The target is an adhesin from Oxalicibacterium.

Target sequence: MFKYLMAIPASLALLATMPAQASDITVICNVQQTTDGKPQASFKRRYEIDLEPRYFKTSVDTGKGFLGEQEGFPQDINASRIVFVDDGEIMQYYDRSNGEYFYQDVSANIEATGTCTEKTAAPKPDAVKPLPARE

Starting minibinder sequence: MTIKEKLRKMFSELFDKGDKKKAIKLLKEMGLDEEEYDFLMAVLSGPRFPFSSDKIDEFADEFADFLENSLKN

Co-folded model of the target and the binder:
Amino acid sequence: MFKYLMAIPASLALLATMPAQASDITVICNVQQTTDGKPQASFKRRYEIDLEPRYFKTSVDTGKGFLGEQEGFPQDINASRIVFVDDGEIMQYYDRSNGEYFYQDVSANIEATGTCTEKTAAPKPDAVKPLPARE
Amino acid sequence: MTIKEKLRKMFSELFDKGDKKKAIKLLKEMGLDEEEYDFLMAVLSGPRFPFSSDKIDEFADEFADFLENSLKN
Repeated sequence: MFKYLMAIPASLALLATMPAQASDITVICNVQQTTDGKPQASFKRRYEIDLEPRYFKTSVDTGKGFLGEQEGFPQDINASRIVFVDDGEIMQYYDRSNGEYFYQDVSANIEATGTCTEKTAAPKPDAVKPLPARE
Repeated sequence: MTIKEKLRKMFSELFDKGDKKKAIKLLKEMGLDEEEYDFLMAVLSGPRFPFSSDKIDEFADEFADFLENSLKN
């Protein structure tokens, strides 16, 4: 792994020792969301999820690129589901067993469902950084 | 108030104070067209962890620029 770094200055070698790796899984969901019983235009929601330690980034795309990146820590990861939020008012998860996305916020009367595609763990262009990102 | 200032206020209610009902009220009062409103409602279905003041400013700037340059073109 490190052999290709021999021609690179020490500062660049420092960058290479912090693998600013792609997330463990990337999920893109096609989401149908309803607010107060009124359907919204569909959108895509992307999750970039690390399983251990648990971490995620999420953003939305309504046709002009992913935007509004937020981060958090999944509240639970079990055999089938990655539960992003479950606090008694909001439930939000991705189910790996069937590709399903679910979101409900009871107090705001927002509901959403969706179908998702998981991507493999191949290196991703959007994750390349010249500096360590994990600290 | 500018669109940025309205967004900042709305995101502050959502991410600093945790008051999603008030954030949605402010969003409805912004005079957005249907596409703009739907986009921001999609953002409101993200995580509800508190943001720092600097992060709220960043978010408001990002969406103000997007609304001005992407959705209204």

All structures and binding effects described here were computed, and none was measured.

## Mutant 1: F59Q

F59, in the binder's fourth helix, lay against target G68, E69 and Q70. With F59Q, the binder was predicted to hold the target about as tightly as the starting design, which remained the reference. The glutamine made no lasting contact, so the ring's packing apparently contributed little in this setting.

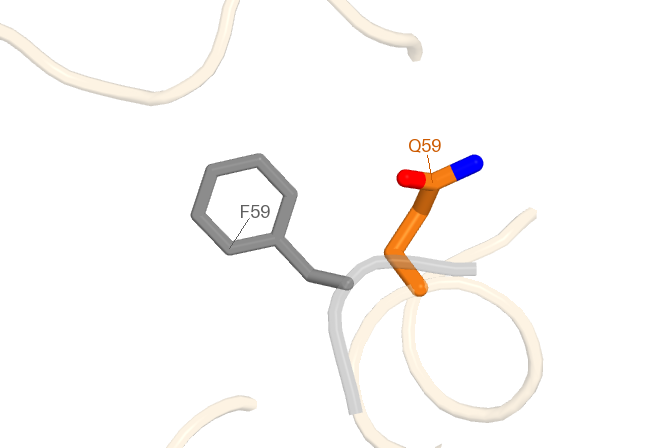
F59Q, with the old binder overlaid on the new pose, the old side chain gray and the new one orange; target residues, otherwise blue, are too distant to appear. In every panel, a dashed line is a polar contact in that particular model; the text counts only contacts that most of the models share.

## Mutant 2: F15Y, E34Q and S70K

Binder F15 in helix 1 grazed target Q70, E34 in helix 3 had no stable partner, and S70 in helix 4 made a backbone hydrogen bond to target K64. Computationally, the triple mutant bound more favorably than the reference and replaced it. K70 kept the backbone bond, while Y15 and Q34 made no persistent contact, leaving the gain unexplained.

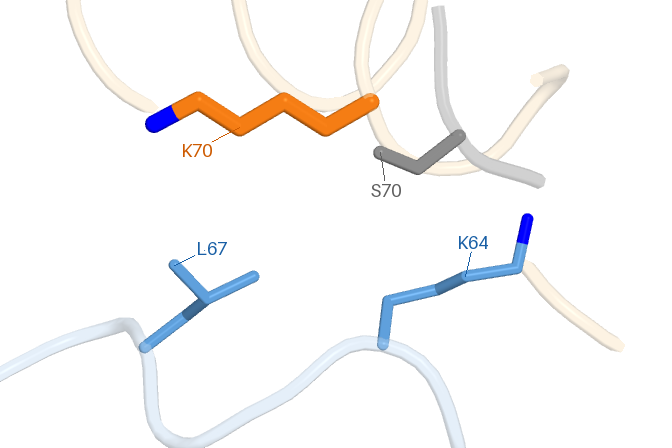
S70K beside target K64 and L67.

## Mutant 3: M41I and A42Q

In binder helix 3, M41 packed against target T35 and I110, and A42 against target F43 and V60. They made backbone hydrogen bonds to target Q33 and R45, respectively. The mutant's modelled interaction was far weaker than the reference's.

I41 kept only the I110 contact, while Q42 traded V60 for target Q40. A branched residue at 41 or a longer one at 42 may have disturbed the seating of the helix.

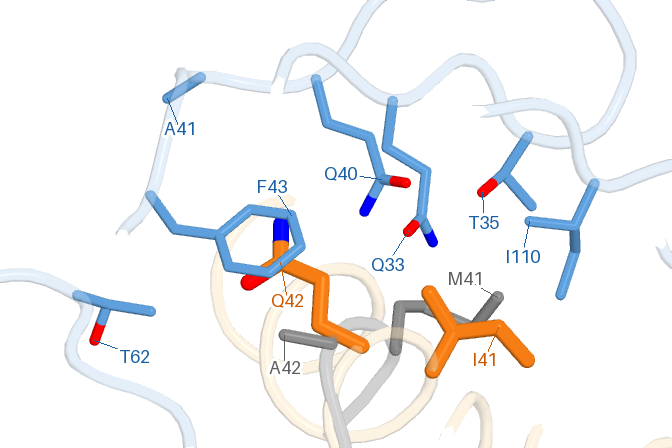
M41I and A42Q among target Q33, T35, Q40, F43 and I110.

## Mutant 4: P47K

P47, in the binder loop after helix 3, rested on target F56, T58 and Q70, with a backbone hydrogen bond to Q70. The binding prediction for P47K was a large loss. The mutant could not be placed reliably, so its contacts were unknown. A flexible, charged lysine was plausibly a poor substitute for a compact ring on this partly nonpolar patch.

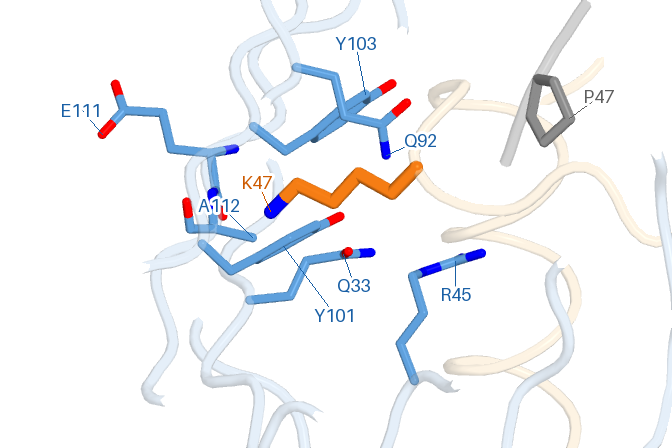
P47K overlaid on the reference pose, with target residues including Q33, R45, Q92 and Y103.

## Mutant 5: P47Y, E62N and K72R

The same proline was replaced along with E62 and K72 in binder helix 4, which only brushed target G68 and K64, respectively. The combination was a predicted setback for binding. Y47 packed against target Q70 but lost F56, T58 and the backbone bond, and neither N62 nor R72 engaged the target. The loop change seemed the likeliest cause, though it was not isolated.

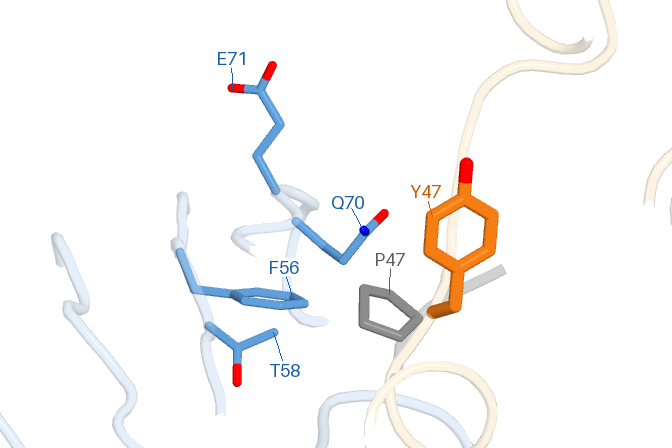
P47Y with target F56, T58, Q70 and E71.

## Mutant 6: K20R and F63S

K20, in binder helix 2, formed a hydrogen bond with target Y103 and a salt bridge with D105, and packed against A108. Binder F63, in helix 4, lay on target G68. If adopted, these mutations were expected to weaken the hold on the target.

R20 kept the salt bridge and reached target I90 but lost Y103 and A108, while S63 fell out of contact. Either the bulkier charged group or the missing ring could have been responsible.

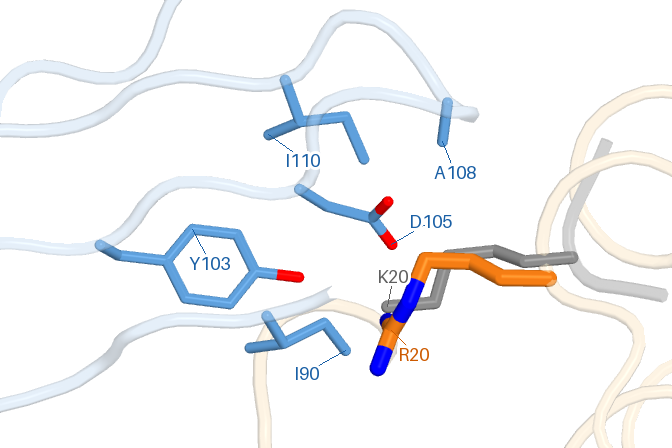
K20R near target I90, Y103, D105 and A108.

## Mutant 7: F49D

Binder loop residue F49 lay across target E71, G72 and F73. With F49D, the binder was predicted to bind more tightly, and it became the reference.

The aspartate only skimmed E71 and G72, but binder R48 gained a salt bridge to target D87, and binder D38 and F59 gained packing against target A41 and G68. Giving up the ring may have let the rest of the interface settle more favorably.

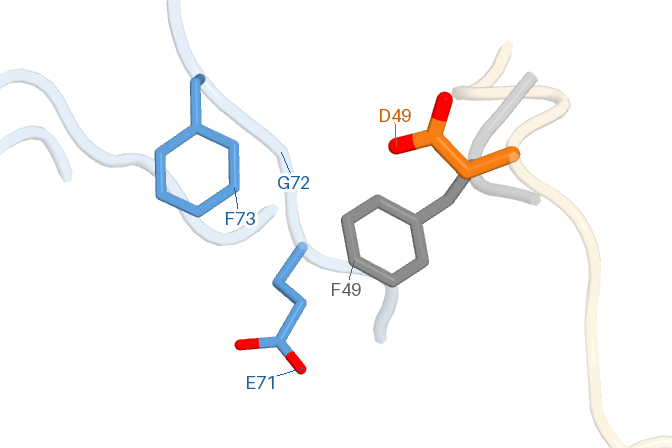
F49D beside target E71, G72 and F73.

## Mutant 8: D54E and N73E

D54, in binder helix 4, had no regular target partner, and the terminal N73 lightly touched target K64. In the calculations, this mutant compared favorably with the reference and was carried forward. Neither position gained a contact, although binder D38 acquired a hydrogen bond to target Q40. Extra negative charge near K64 might have helped, but the contacts gave no clear explanation.

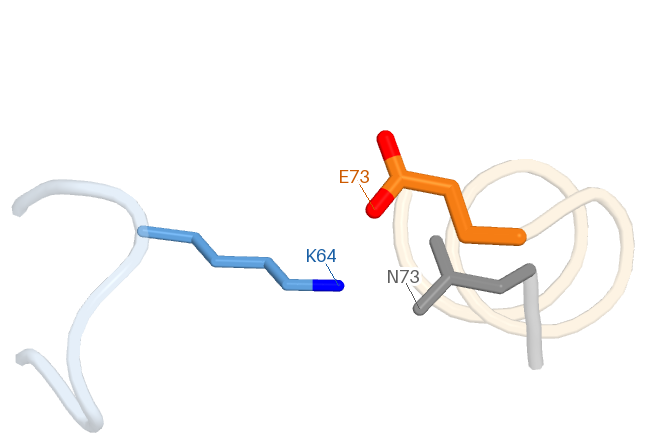
N73E near target K64.

## Mutant 9: M41L

Binder M41 now lay against target T35, Q40 and I110, with its backbone bond to Q33. The predicted interaction of the M41L mutant lost a great deal of strength. Leucine retained T35 and Q40 but lost I110 and the Q33 bond. Both side chains are hydrophobic, so the site probably depended on methionine's reach and flexible, unbranched shape.

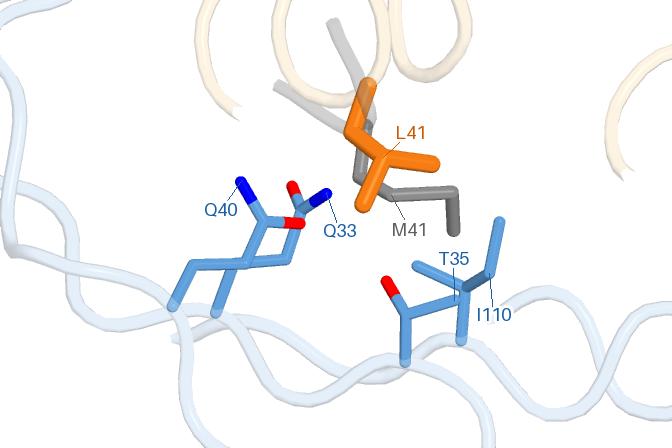
M41L among target Q33, T35, Q40 and I110.

## Mutant 10: K9E, M41L and P47T

K9, in binder helix 1, made no sustained contact, whereas M41 occupied the target patch around T35 and I110, and P47 the one around F56 and Q70. The computed verdict was a large loss of binding. E9 found no partner, L41 kept only T35, and T47 only packing against Q70. M41L had been very costly alone and could have accounted for much of this result.

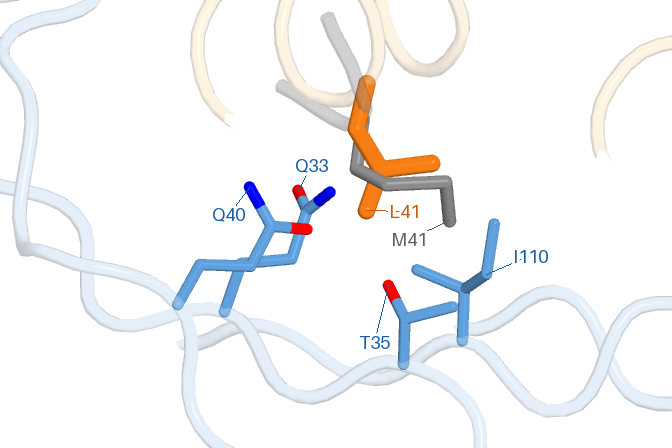
M41L in the triple mutant, with target Q33, T35, Q40 and I110.

## Mutant 11: P47T

Here the only change was to binder P47, which bridged target F56, T58 and Q70. P47T came out behind the reference in predicted binding. Threonine preserved the Q70 contacts and added a hydrogen bond to the backbone of target E71, yet lost F56 and T58. The new polar bond apparently could not replace proline's packing or its restraint of the loop.

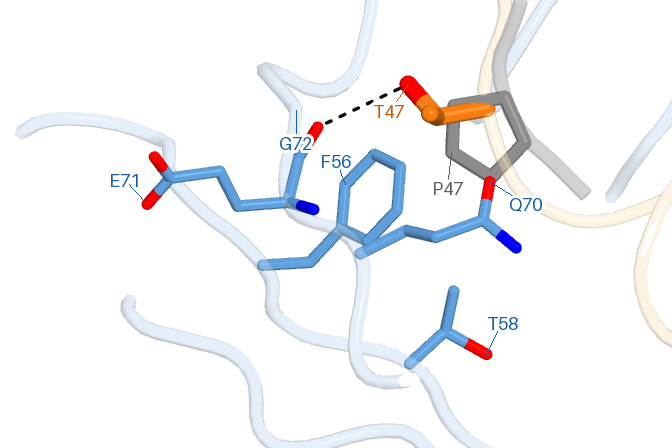
P47T with target F56, T58, Q70 and E71.

## Mutant 12: A42L

Binder A42 sat against target F43 and made a backbone bond to R45. With A42L in place, the target was expected to be held far more weakly. Leucine kept both contacts, but hydrogen bonds from binder K20 to target Y103, and from binder D38 to target Q40 and A41, disappeared. Despite new contacts elsewhere, the extra bulk probably shifted a closely fitted helix.

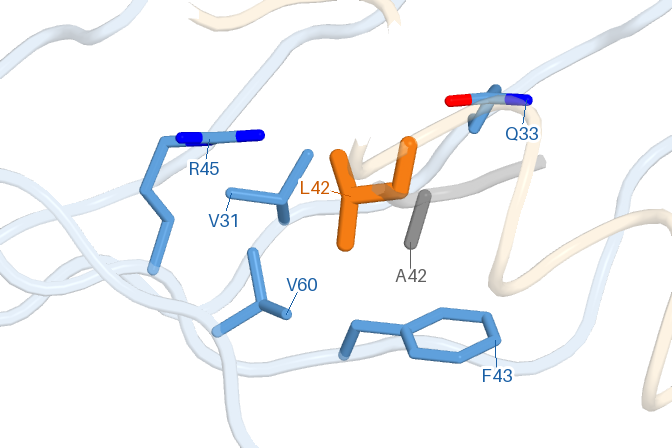
A42L among target V31, Q33, F43, R45 and V60.

## Mutant 13: K20T

Binder K20 linked target Y103 and D105 through a hydrogen bond and a salt bridge. K20T gave looser predicted binding. Threonine hydrogen-bonded to D105 and touched target A108, but lost the salt bridge and the Y103 bond. Arginine had also missed Y103, suggesting that lysine's geometry mattered along with its charge.

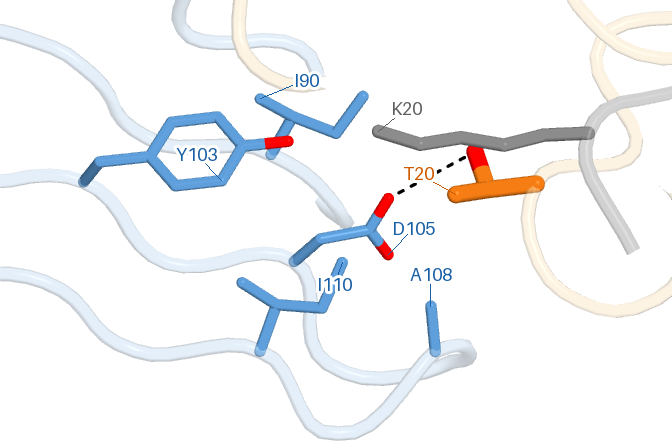
K20T near target Y103, D105 and A108.

## Mutant 14: I24V and F59M

I24, in binder helix 2, grazed target A108 and I110, while binder F59 covered target G68, E69 and Q70. Computationally, the pair bound less well than the reference. V24 only brushed target T35 and I110, and M59 scarcely reached Q70. Since F59Q had been tolerated in the starting design, the smaller residue at 24 may have mattered, or the ring may have become more useful since.

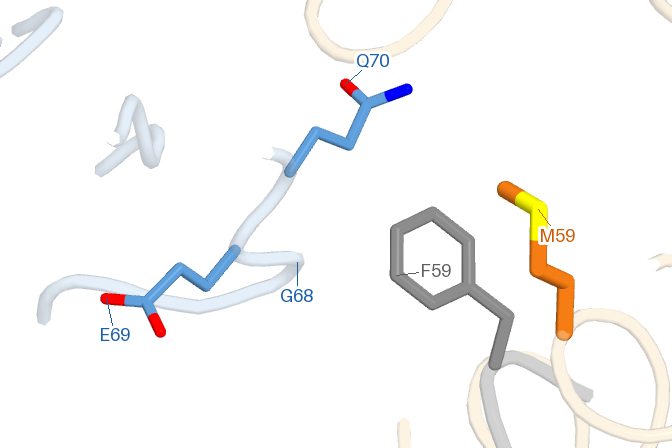
F59M beside target G68, E69 and Q70.

## Mutant 15: K21Y and K28L

These lysines in binder helix 2 made glancing contacts, K21 with target S107 and K28 with target D36. The mutant's modelled interaction weakened sharply. Neither new residue held a contact, and such small changes hardly explained so large an effect. Lost electrostatic attraction was one possibility, since K28 formed a salt bridge with D36 in several other models.

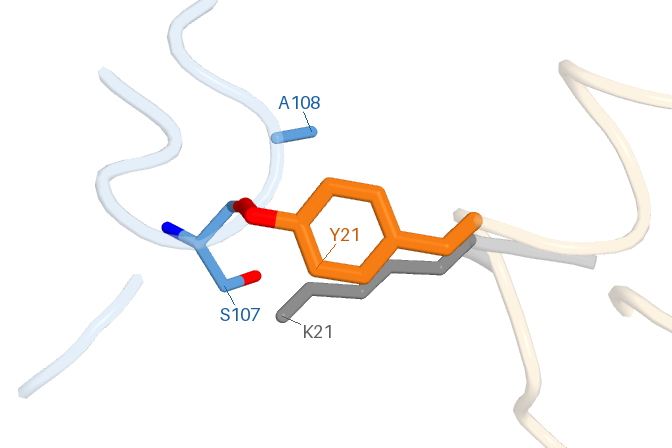
K21Y near target S107 and A108.

## Mutant 16: L44V

L44, in binder helix 3, made only marginal contact with target Y103. The prediction for L44V was a large drop in binding. Valine lightly touched target Y103 and I110, so direct contacts did not account for the result. Its lower preference for helices, or altered packing within the binder, may have unsettled this segment.

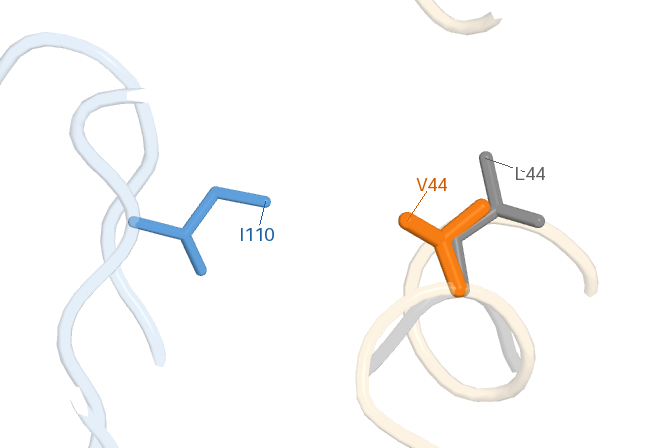
L44V near target I110.

## Mutant 17: S45T

S45, also in binder helix 3, hydrogen-bonded to target Q33 and R45, made a backbone bond to Q92 and leaned on Y103. S45T was a step backward in predicted affinity. Threonine kept all of these contacts and added packing against Q33, but binder D38 lost its hydrogen bonds to target Q40 and A41. The added methyl group may have nudged the helix out of position.

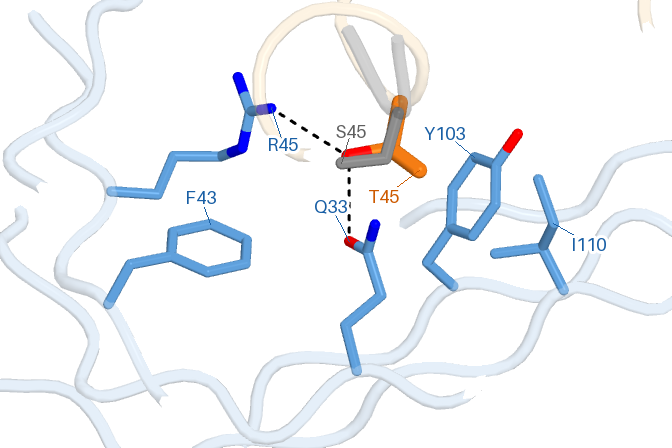
S45T among target Q33, F43, R45 and Y103.

## Mutant 18: Y15L and E62I

Binder Y15 just reached target Q70, while binder E62 by now packed against target L67 and hydrogen-bonded to the backbone of G68. Adopting both mutations was predicted to loosen the grip greatly. Neither replacement kept a stable contact. Isoleucine's side chain cannot form glutamate's hydrogen bond, which may have contributed, but so may the removal of the tyrosine.

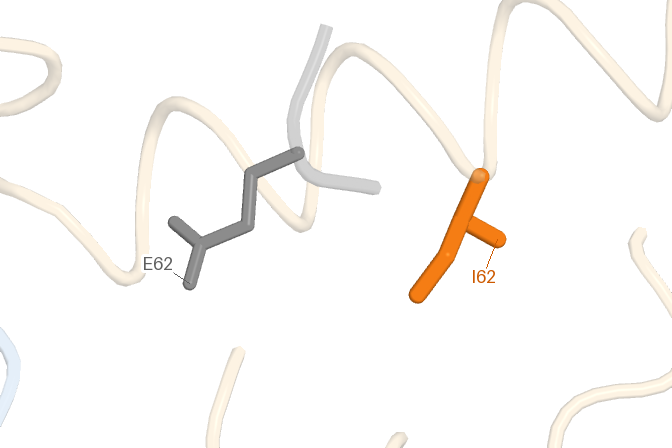
E62I, with the old binder overlaid on the new pose and no target residue near enough to show.

## Mutant 19: P47E and E62D

Binder P47 rested on target F56, T58 and Q70, and binder E62 on target L67 and G68. With both replaced, the binder was predicted to bind much more loosely. E47 packed against and hydrogen-bonded to Q70 but lost F56 and T58. The shorter D62 touched G68 without the hydrogen bond. Either change could have contributed.

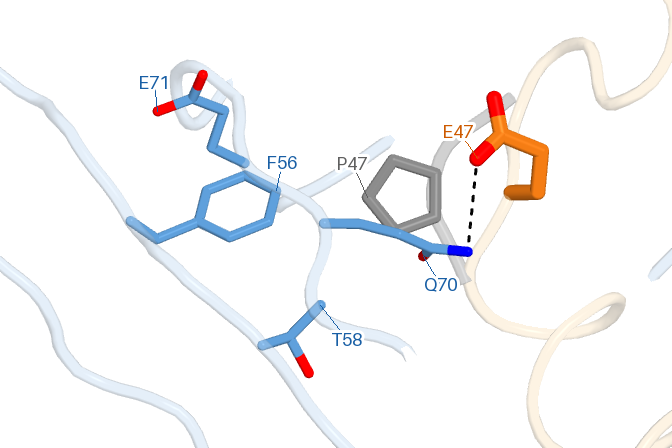
P47E with target F56, T58, Q70 and E71.

## The resulting design

Mutant 8 was the best design overall, with predicted binding far better than that of the starting binder. It carried F15Y, E34Q, F49D, D54E, S70K and N73E.

Final sequence: MTIKEKLRKMFSELYDKGDKKKAIKLLKEMGLDQEEYDFLMAVLSGPRDPFSSEKIDEFADEFADFLENKLKE

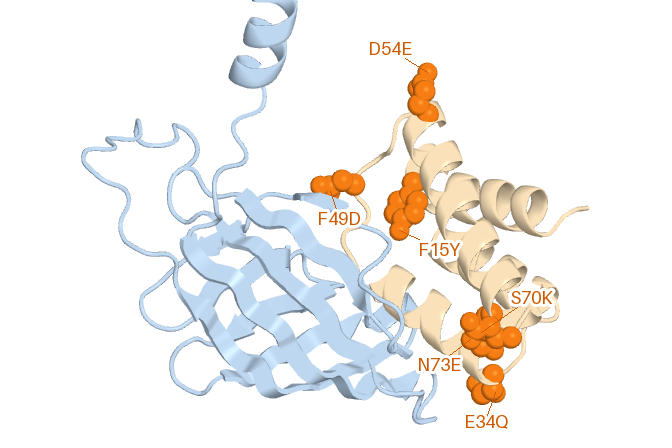
The final complex, with the target pale blue, the binder pale orange and the side chains that differ from the start as orange spheres.

The predictions favored leaving the center of the interface intact. On the binder, that meant an unbranched methionine at 41 reaching target T35 and I110, a small alanine at 42 against target F43, a serine at 45 bonding to target Q33 and R45, and a proline at 47 on target F56, T58 and Q70. They also favored lysine at 20 for target Y103 and D105, and leucine over valine at 44.

Around this center, binder D38 bonded to target Q40 and A41, and binder R48 paired with target D87. Binder F39, F59, E62, F63 and F66 lined the target stretch from V60 to Q70. Support for keeping binder K21, K28, E62 and F63 came only from combined mutations, and F59 was replaceable by glutamine in the starting design.

The changes to avoid were added bulk at 42 or 45, branching at 41 and replacement of the proline, even where a substitution looked conservative. The predicted gains came from polar or charged residues at the margins, and of these only aspartate at 49 was shown to help on its own.